# A nanobody against the helices and loops of an IFT80/172/WDR35 TPR domain protein

This site asks a binder to satisfy oily side chains, charges and exposed backbone within a small area. The target is an IFT80/172/WDR35 TPR domain-containing protein from Leptocylindrus danicus, possibly just one domain of it, and the binder is a 122-residue nanobody. All structures and outcomes here are computed, so experiments could show something different.

Target sequence: MLYKKCDPEQAISILLQAKPPLIYRAIKVNIRLHRWEKALELAVKSAKSAKESFICVVLWYRQKFLDAQMKTIAEDDSRNFRTYFEKFPSIDEQHVRLLRENARVQENR

Starting nanobody: QVQLQESGGGLVQAGGSLRLSCAASGNTFNINAMGWYRQAPGKEREFVASIYKDGNADYADSVKGRFTISRDNAKNTVYLQMNSLKPEDTAVYYCAVLARRGGSMFYKDRYWGQGTQVTVSS

Co-folded model of the target and the binder:
């Protein structure tokens, strides 16, 4: 009956040790906690063979968060994200929705 | 360039209400967020509330449940309904808009109004 939440690091470790690893879910834990650098780090490490779909998801969620706070990029000192703005100059919301849904289906099996 | 015109400030007793308005004009096509900041004497300007063009709103913890933000997209106008006002709400309230630079989702400019004084007396 009683379910206790794991701390974030334990939850992420459990997800990454799954077979196969639940990488998208681990990224989403960091997104929900607004831990943008850690979310990006996982997305970058998982972006083998130049498929960078999880990077786009992290960028999109972070930008929505900044917009909700009315913040410009100049008020955010996260330089690691700026290197991806020119690589992904325009992120299509519809494409991100498809990436999210595909990841959820693959990891919910 | 975006120009902002605030109205609705004034003096009100604690527990009272005020409604602020801010109309945006100029190059308004790329406005995606509108909102309010406030600055009390001797303090830094702080976020109060914002509203995205789809109607999704966000609030500072100090005003949740008392303030309501809304917008009329056809008029490019944002409103702040302030209820249950406290002396701590006394500040100059600044309208702000966030507009995309050249359609980029990353590079945006924030434009400020000139501010309207809200004074809440005990």

Numbering runs sequentially along each chain and follows no antibody scheme. On the target, a helix bearing L59, W60, Q63 and the acidic D67 leads through A68 and Q69 into a loop at M70, with E75 a little further on. F85, F88, P89 and I91 provide more nonpolar surface. Every mutation is in the binder, and each mutant is built on the best design so far.

## Around the target's D67 and M70

The first mutant pairs A33->M in CDR1 with A96->F in CDR3. Both alanines graze the target's M70, and A33 also lies near its D67. When the pair is introduced into the starting design, predicted binding declines sharply, and no reliable complex emerges. The larger side chains may crowd M70, though either could be responsible.

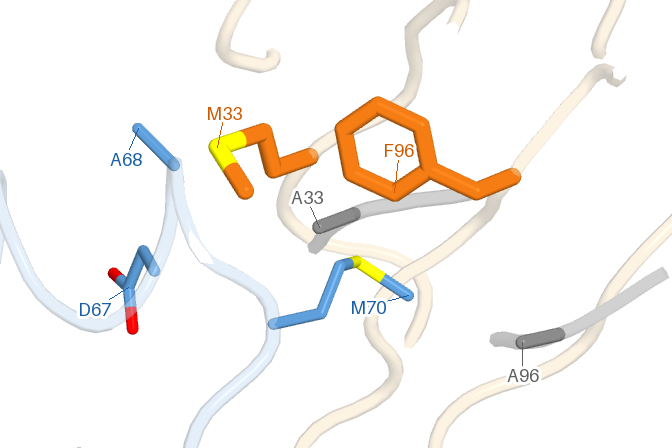
A33->M and A96->F near the target's D67, A68 and M70, with old side chains gray, new ones orange and target residues blue. Here and below, any dashes link polar atoms that lie close in one sampled model; a bond that most other predictions lack is treated as absent in the text.

L98->D changes a CDR3 leucine that rests against the target's D67 and M70. Compared with the starting design, it is predicted to reduce affinity greatly. The mutant has no dependable binding position. Aspartate probably removes nonpolar cover from M70 while placing a negative charge beside the acidic D67.

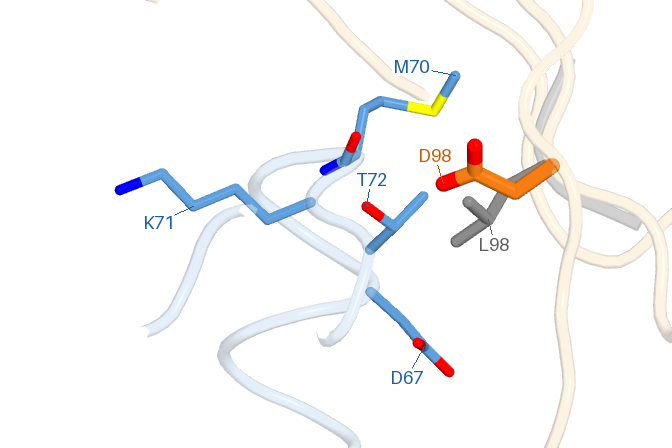
L98->D, overlaid on the earlier design's pose, with the target's D67, M70, K71 and T72.

## CDR3 and CDR2 along the helices

F106->V and R110->H come together in CDR3. F106 lies against the target's L59, Q63, F85, P89 and I91, while R110 forms a salt bridge with E75 and a hydrogen bond to the M70 backbone. The pair seems highly unfavorable to predicted binding, and the mutant cannot be placed with confidence. Valine would fill less space than the ring, and histidine is shorter than arginine and mostly uncharged, so either could explain the loss.

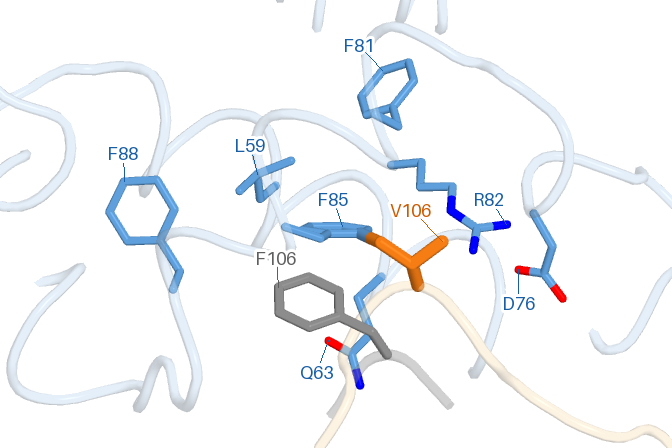
F106->V, from the mutant that also carries R110->H, with the target's L59, Q63, F85 and F88.

Y52->W enlarges a CDR2 ring that sits against the target's D67. Carrying it, the modelled complex appears more stable than the starting one. W52 still meets D67, and in the binder's framework F47 gains contact with the target's Q69 while Y37 loses its packing against M70. The broader indole may seat the nanobody a little differently on the helix. This mutant becomes the best design so far.

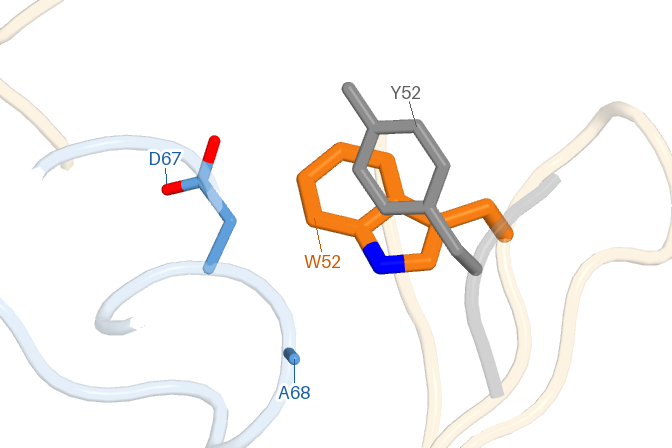
Y52->W beside the target's D67 and A68.

K108->R swaps the CDR3 lysine that forms a salt bridge with the target's D67. Following this mutation, the binder is predicted to bind much more weakly, with no trustworthy pose. The charge is unchanged, so the bulk or hydrogen-bonding geometry of the guanidinium group may be the difficulty.

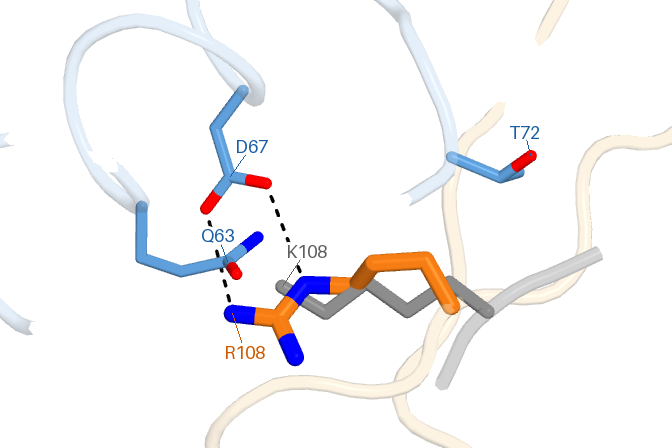
K108->R with the target's Q63, D67 and T72.

The next mutant combines K108->R with M105->F. In the best design so far, K108 pairs with the target's D67, and M105 touches Q63, S90 and I91 and makes a backbone-to-backbone hydrogen bond with P89. When both mutations are introduced, predicted binding declines, though less steeply than with K108->R alone.

This time a complex forms in the model. R108 keeps the salt bridge and also leans on Q63, while F105 reaches W60 but gives up S90 and the P89 bond. The neighboring F106 loses Q63 and P89 and gains I91. Arginine can evidently reach D67, but perhaps at the cost of disturbing the loop.

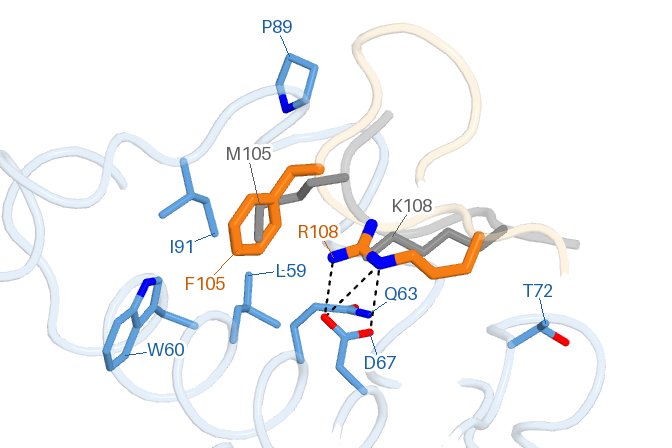
M105->F and K108->R with the target's W60, Q63, D67, P89 and I91.

## CDR1 and the target's W60, M70 and I91

N32->I alters a CDR1 asparagine that has no lasting contact with the target. Compared with the best design so far, it is predicted to reduce affinity severely, and no convincing pose is found. The contacts do not explain this result.

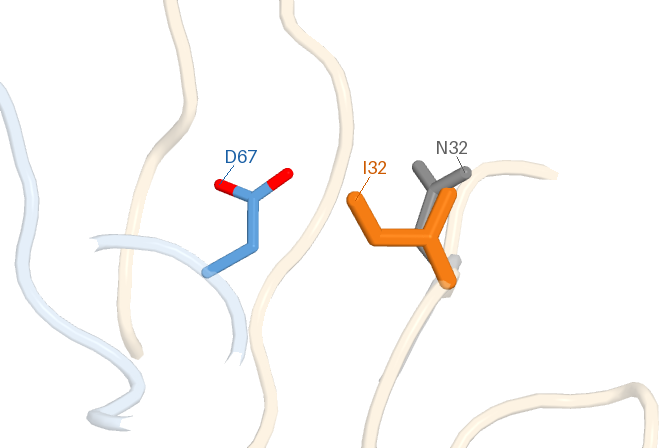
N32->I with the target's D67.

M105->Y puts a phenol in place of the methionine that meets the target's Q63, S90 and I91 and bonds to the P89 backbone. It seems unfavorable to binding in the prediction. Y105 hydrogen-bonds to W60 and packs against W60, Q63 and I91, and the binder's Y37 and L98 also gain contacts. However, the S90 contact and P89 bond disappear, and the binder's Y107 leaves the target's F85. Accommodating the hydroxyl may shift CDR3 enough to outweigh the gains.

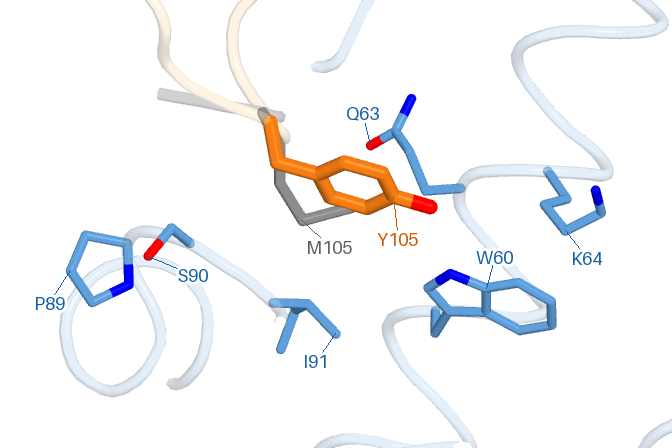
M105->Y with the target's W60, Q63, P89, S90 and I91.

A33->S and L98->R both change neighbors of the target's M70, which A33 brushes and L98 presses against. Carrying the pair, the modelled complex appears far less stable than the best design so far, and its arrangement is uncertain. The effects cannot be separated, but the losses with both aspartate and arginine at 98 suggest that a charge of either sign is a poor partner for M70.

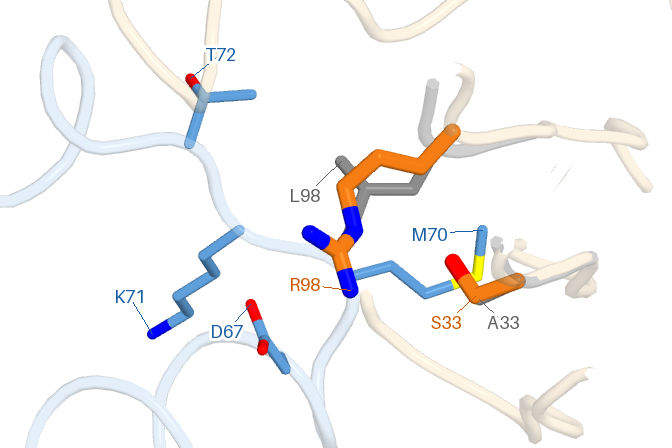
L98->R and A33->S, overlaid on the earlier design's pose, with the target's D67, M70, K71 and T72.

## The target's A68 and its F85 to I91 stretch

D58->F in CDR2 is paired with M105->F. D58 touches the target's A68, and M105 has its contacts with Q63, P89, S90 and I91. Following these mutations, the binder is predicted to bind about as strongly as before. F58 simply takes over the A68 contact. F105 again picks up W60 and loses S90 and the P89 bond, while the binder's F106 trades P89 for I91. Gains and losses may cancel, and neither mutation is carried forward.

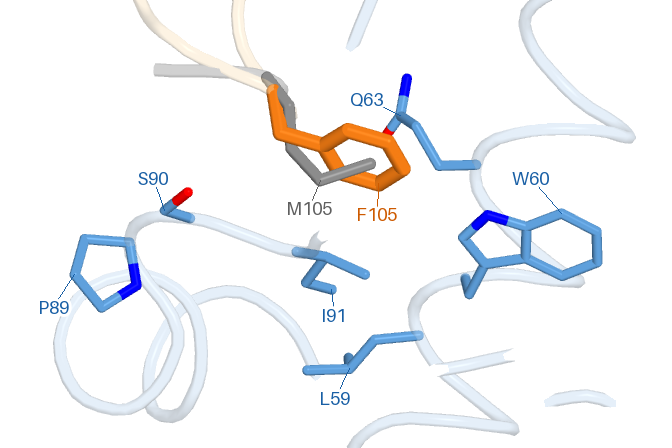
M105->F, from the mutant that also carries D58->F, with the target's W60, Q63, P89, S90 and I91.

N32->I now comes with F106->Y. N32 makes no steady contact, whereas F106 nestles against the target's L59, Q63, F85 and P89. When the two are introduced into the best design so far, predicted binding improves.

I32 remains out of steady contact. Y106 gives up L59 but keeps Q63, F85 and P89, adds packing against F88 and hydrogen-bonds to the F88 backbone. Its own backbone bonds to Q63, while the binder's M105 loses its bond to P89. Tyrosine plausibly suits this spot because it retains the ring and offers a donor to exposed backbone. Since N32->I alone fared badly, Y106 is the likelier source of the gain, although it is never tested alone. Both mutations are kept.

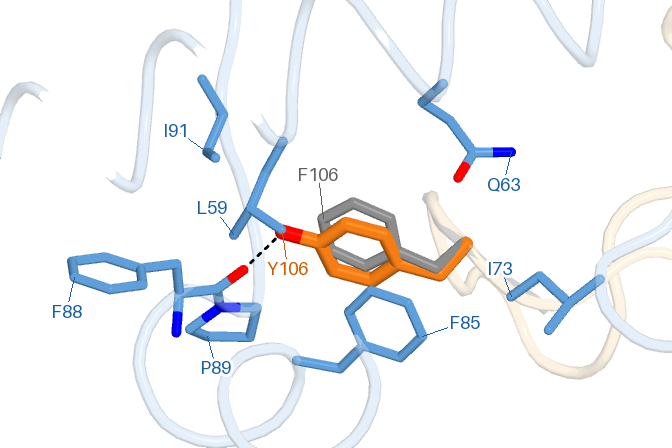
F106->Y, from the mutant that also carries N32->I, with the target's Q63, F85, F88 and P89.

## The target's backbone from A68 to M70, and E75

S50->P and R110->Y change residues that hydrogen-bond to the target's backbone. S50 in CDR2 bonds to A68 and touches M70, and R110 bonds to M70 while pairing with E75. Compared with the best design so far, the pair is predicted to reduce affinity greatly, leaving no reliable pose. Proline cannot donate a hydrogen bond and may distort its strand, and tyrosine cannot form the salt bridge. Either might be enough.

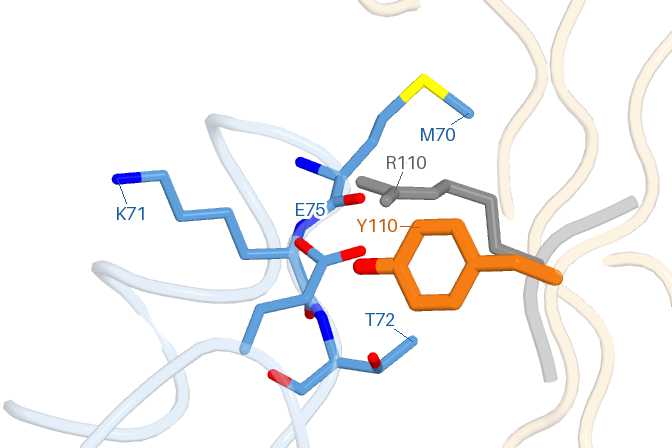
R110->Y, from the mutant that also carries S50->P, overlaid on the earlier design's pose with the target's M70, K71, T72 and E75.

G35->R accompanies R110->H. G35 in CDR1 only just reaches the target's M70, and R110 links the M70 backbone with E75. The combination seems very unfavorable to predicted binding, and the model settles on no clear complex. Arginine may not fit at 35, and histidine probably cannot span the partners of R110. Every mutant lacking R110 fares badly, but each also carries another mutation.

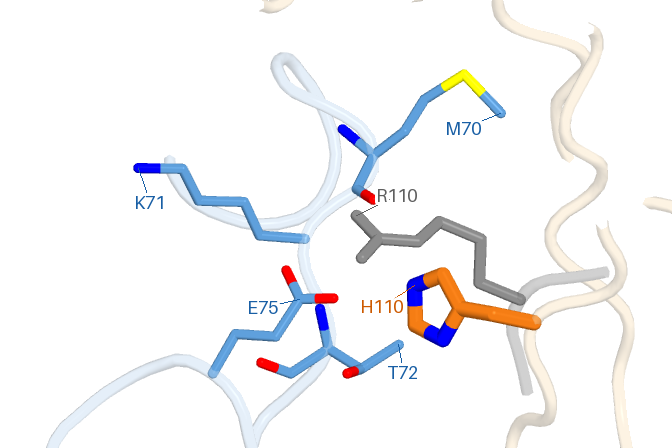
R110->H, from the mutant that also carries G35->R, overlaid on the earlier design's pose with the target's M70, K71, T72 and E75.

## The flanks of the site at I91, M70 and T72

M105->R puts a charge where methionine rests on the target's Q63, S90 and I91. Carrying it, the modelled complex appears much less stable than the best design so far. R105 hydrogen-bonds to the I91 backbone and lies along I91 and D92, leaving Q63 and S90. The binder's Y106 loses its packing against F88, and Y107 loses F85. The arginine may draw the loop toward the acidic D92 and away from these aromatic partners.

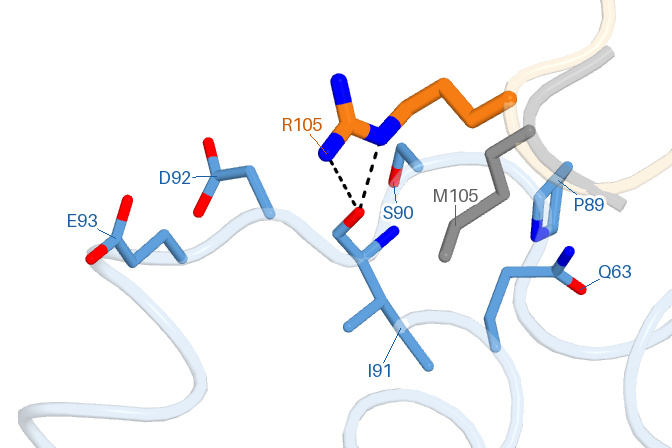
M105->R with the target's Q63, S90, I91 and D92.

G35->L adds a branched, nonpolar side chain where glycine barely meets the target's M70. Following this mutation, the binder is predicted to bind far more weakly, and no credible pose remains. Leucine is chemically a good match for methionine, so lack of room is the likelier cause, which would also fit the G35->R mutant.

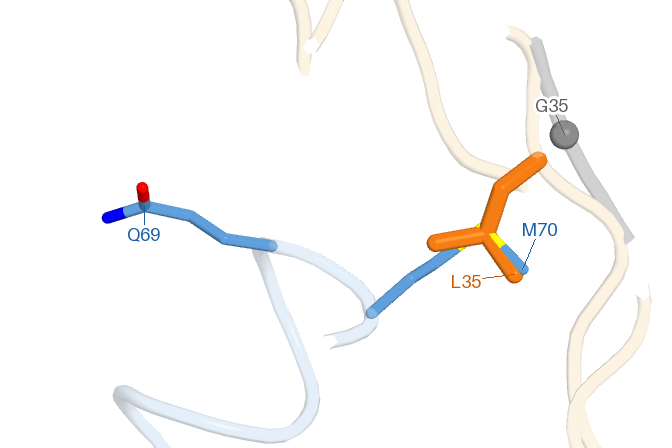
G35->L, overlaid on the earlier design's pose, with the target's Q69 and M70.

M105->F is paired with D109->E in CDR3. M105 touches the target's Q63, S90 and I91, and D109 skims T72. When both are introduced into the best design so far, predicted binding improves.

F105 adds W60 while keeping Q63, S90 and I91, and E109 still only skims T72. In the earlier F105 mutants, the ring lost S90 and the backbone bond to P89. Here S90 stays and that bond is already gone, so the design containing Y106 may accommodate the ring better. A contribution from E109 cannot be excluded, and both mutations are kept.

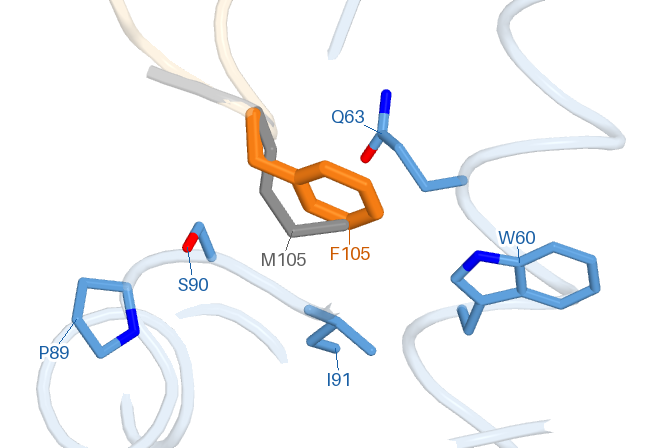
M105->F, from the mutant that also carries D109->E, with the target's W60, Q63, S90 and I91.

## What the target wants from a binder

The best design overall carries N32->I, Y52->W, M105->F, F106->Y and D109->E. Its predicted binding is far better than that of the starting nanobody, with moderate confidence in the modelled interface.

Final nanobody: QVQLQESGGGLVQAGGSLRLSCAASGNTFNIIAMGWYRQAPGKEREFVASIWKDGNADYADSVKGRFTISRDNAKNTVYLQMNSLKPEDTAVYYCAVLARRGGSFYYKERYWGQGTQVTVSS

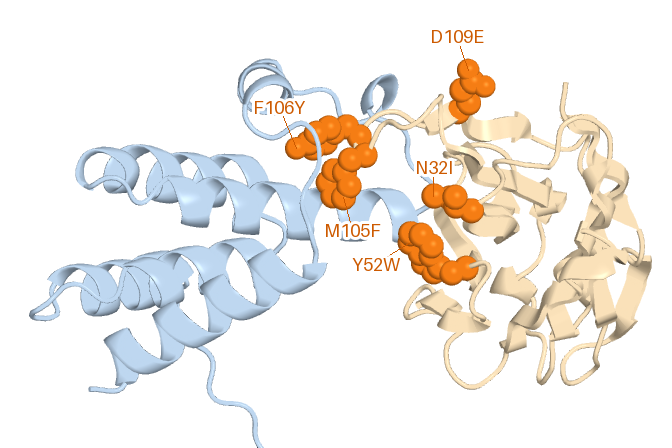
The whole final complex, with the target pale blue, the binder pale orange and side chains that differ from the start as orange spheres.

The predictions favor a run of aromatic residues in the binder's CDR3. F105 covers the target's W60 and I91, Y106 packs against F85, F88 and P89 while bonding to the F88 backbone, and Y107 lies on I73 and F85. Tyrosine and arginine at 105 both fare worse than methionine despite making new hydrogen bonds, and phenylalanine there accompanies a gain only alongside Y106 and E109.

Around the target's M70, the predictions favor a nonpolar L98 with small neighbors at A33, G35 and A96. Mutants that add bulk or charge here all do poorly. Nearby, the binder's Y37 and S50 hydrogen-bond to the backbone of Q69 and A68, and position 52 prefers tryptophan to tyrosine against D67.

For the target's acidic residues, the predictions favor keeping lysine at 108 opposite D67, where even arginine does worse, and arginine at 110 between E75 and the M70 backbone. The evidence for R110 comes only from paired mutations, and I32 and E109 have no clear role of their own at the interface.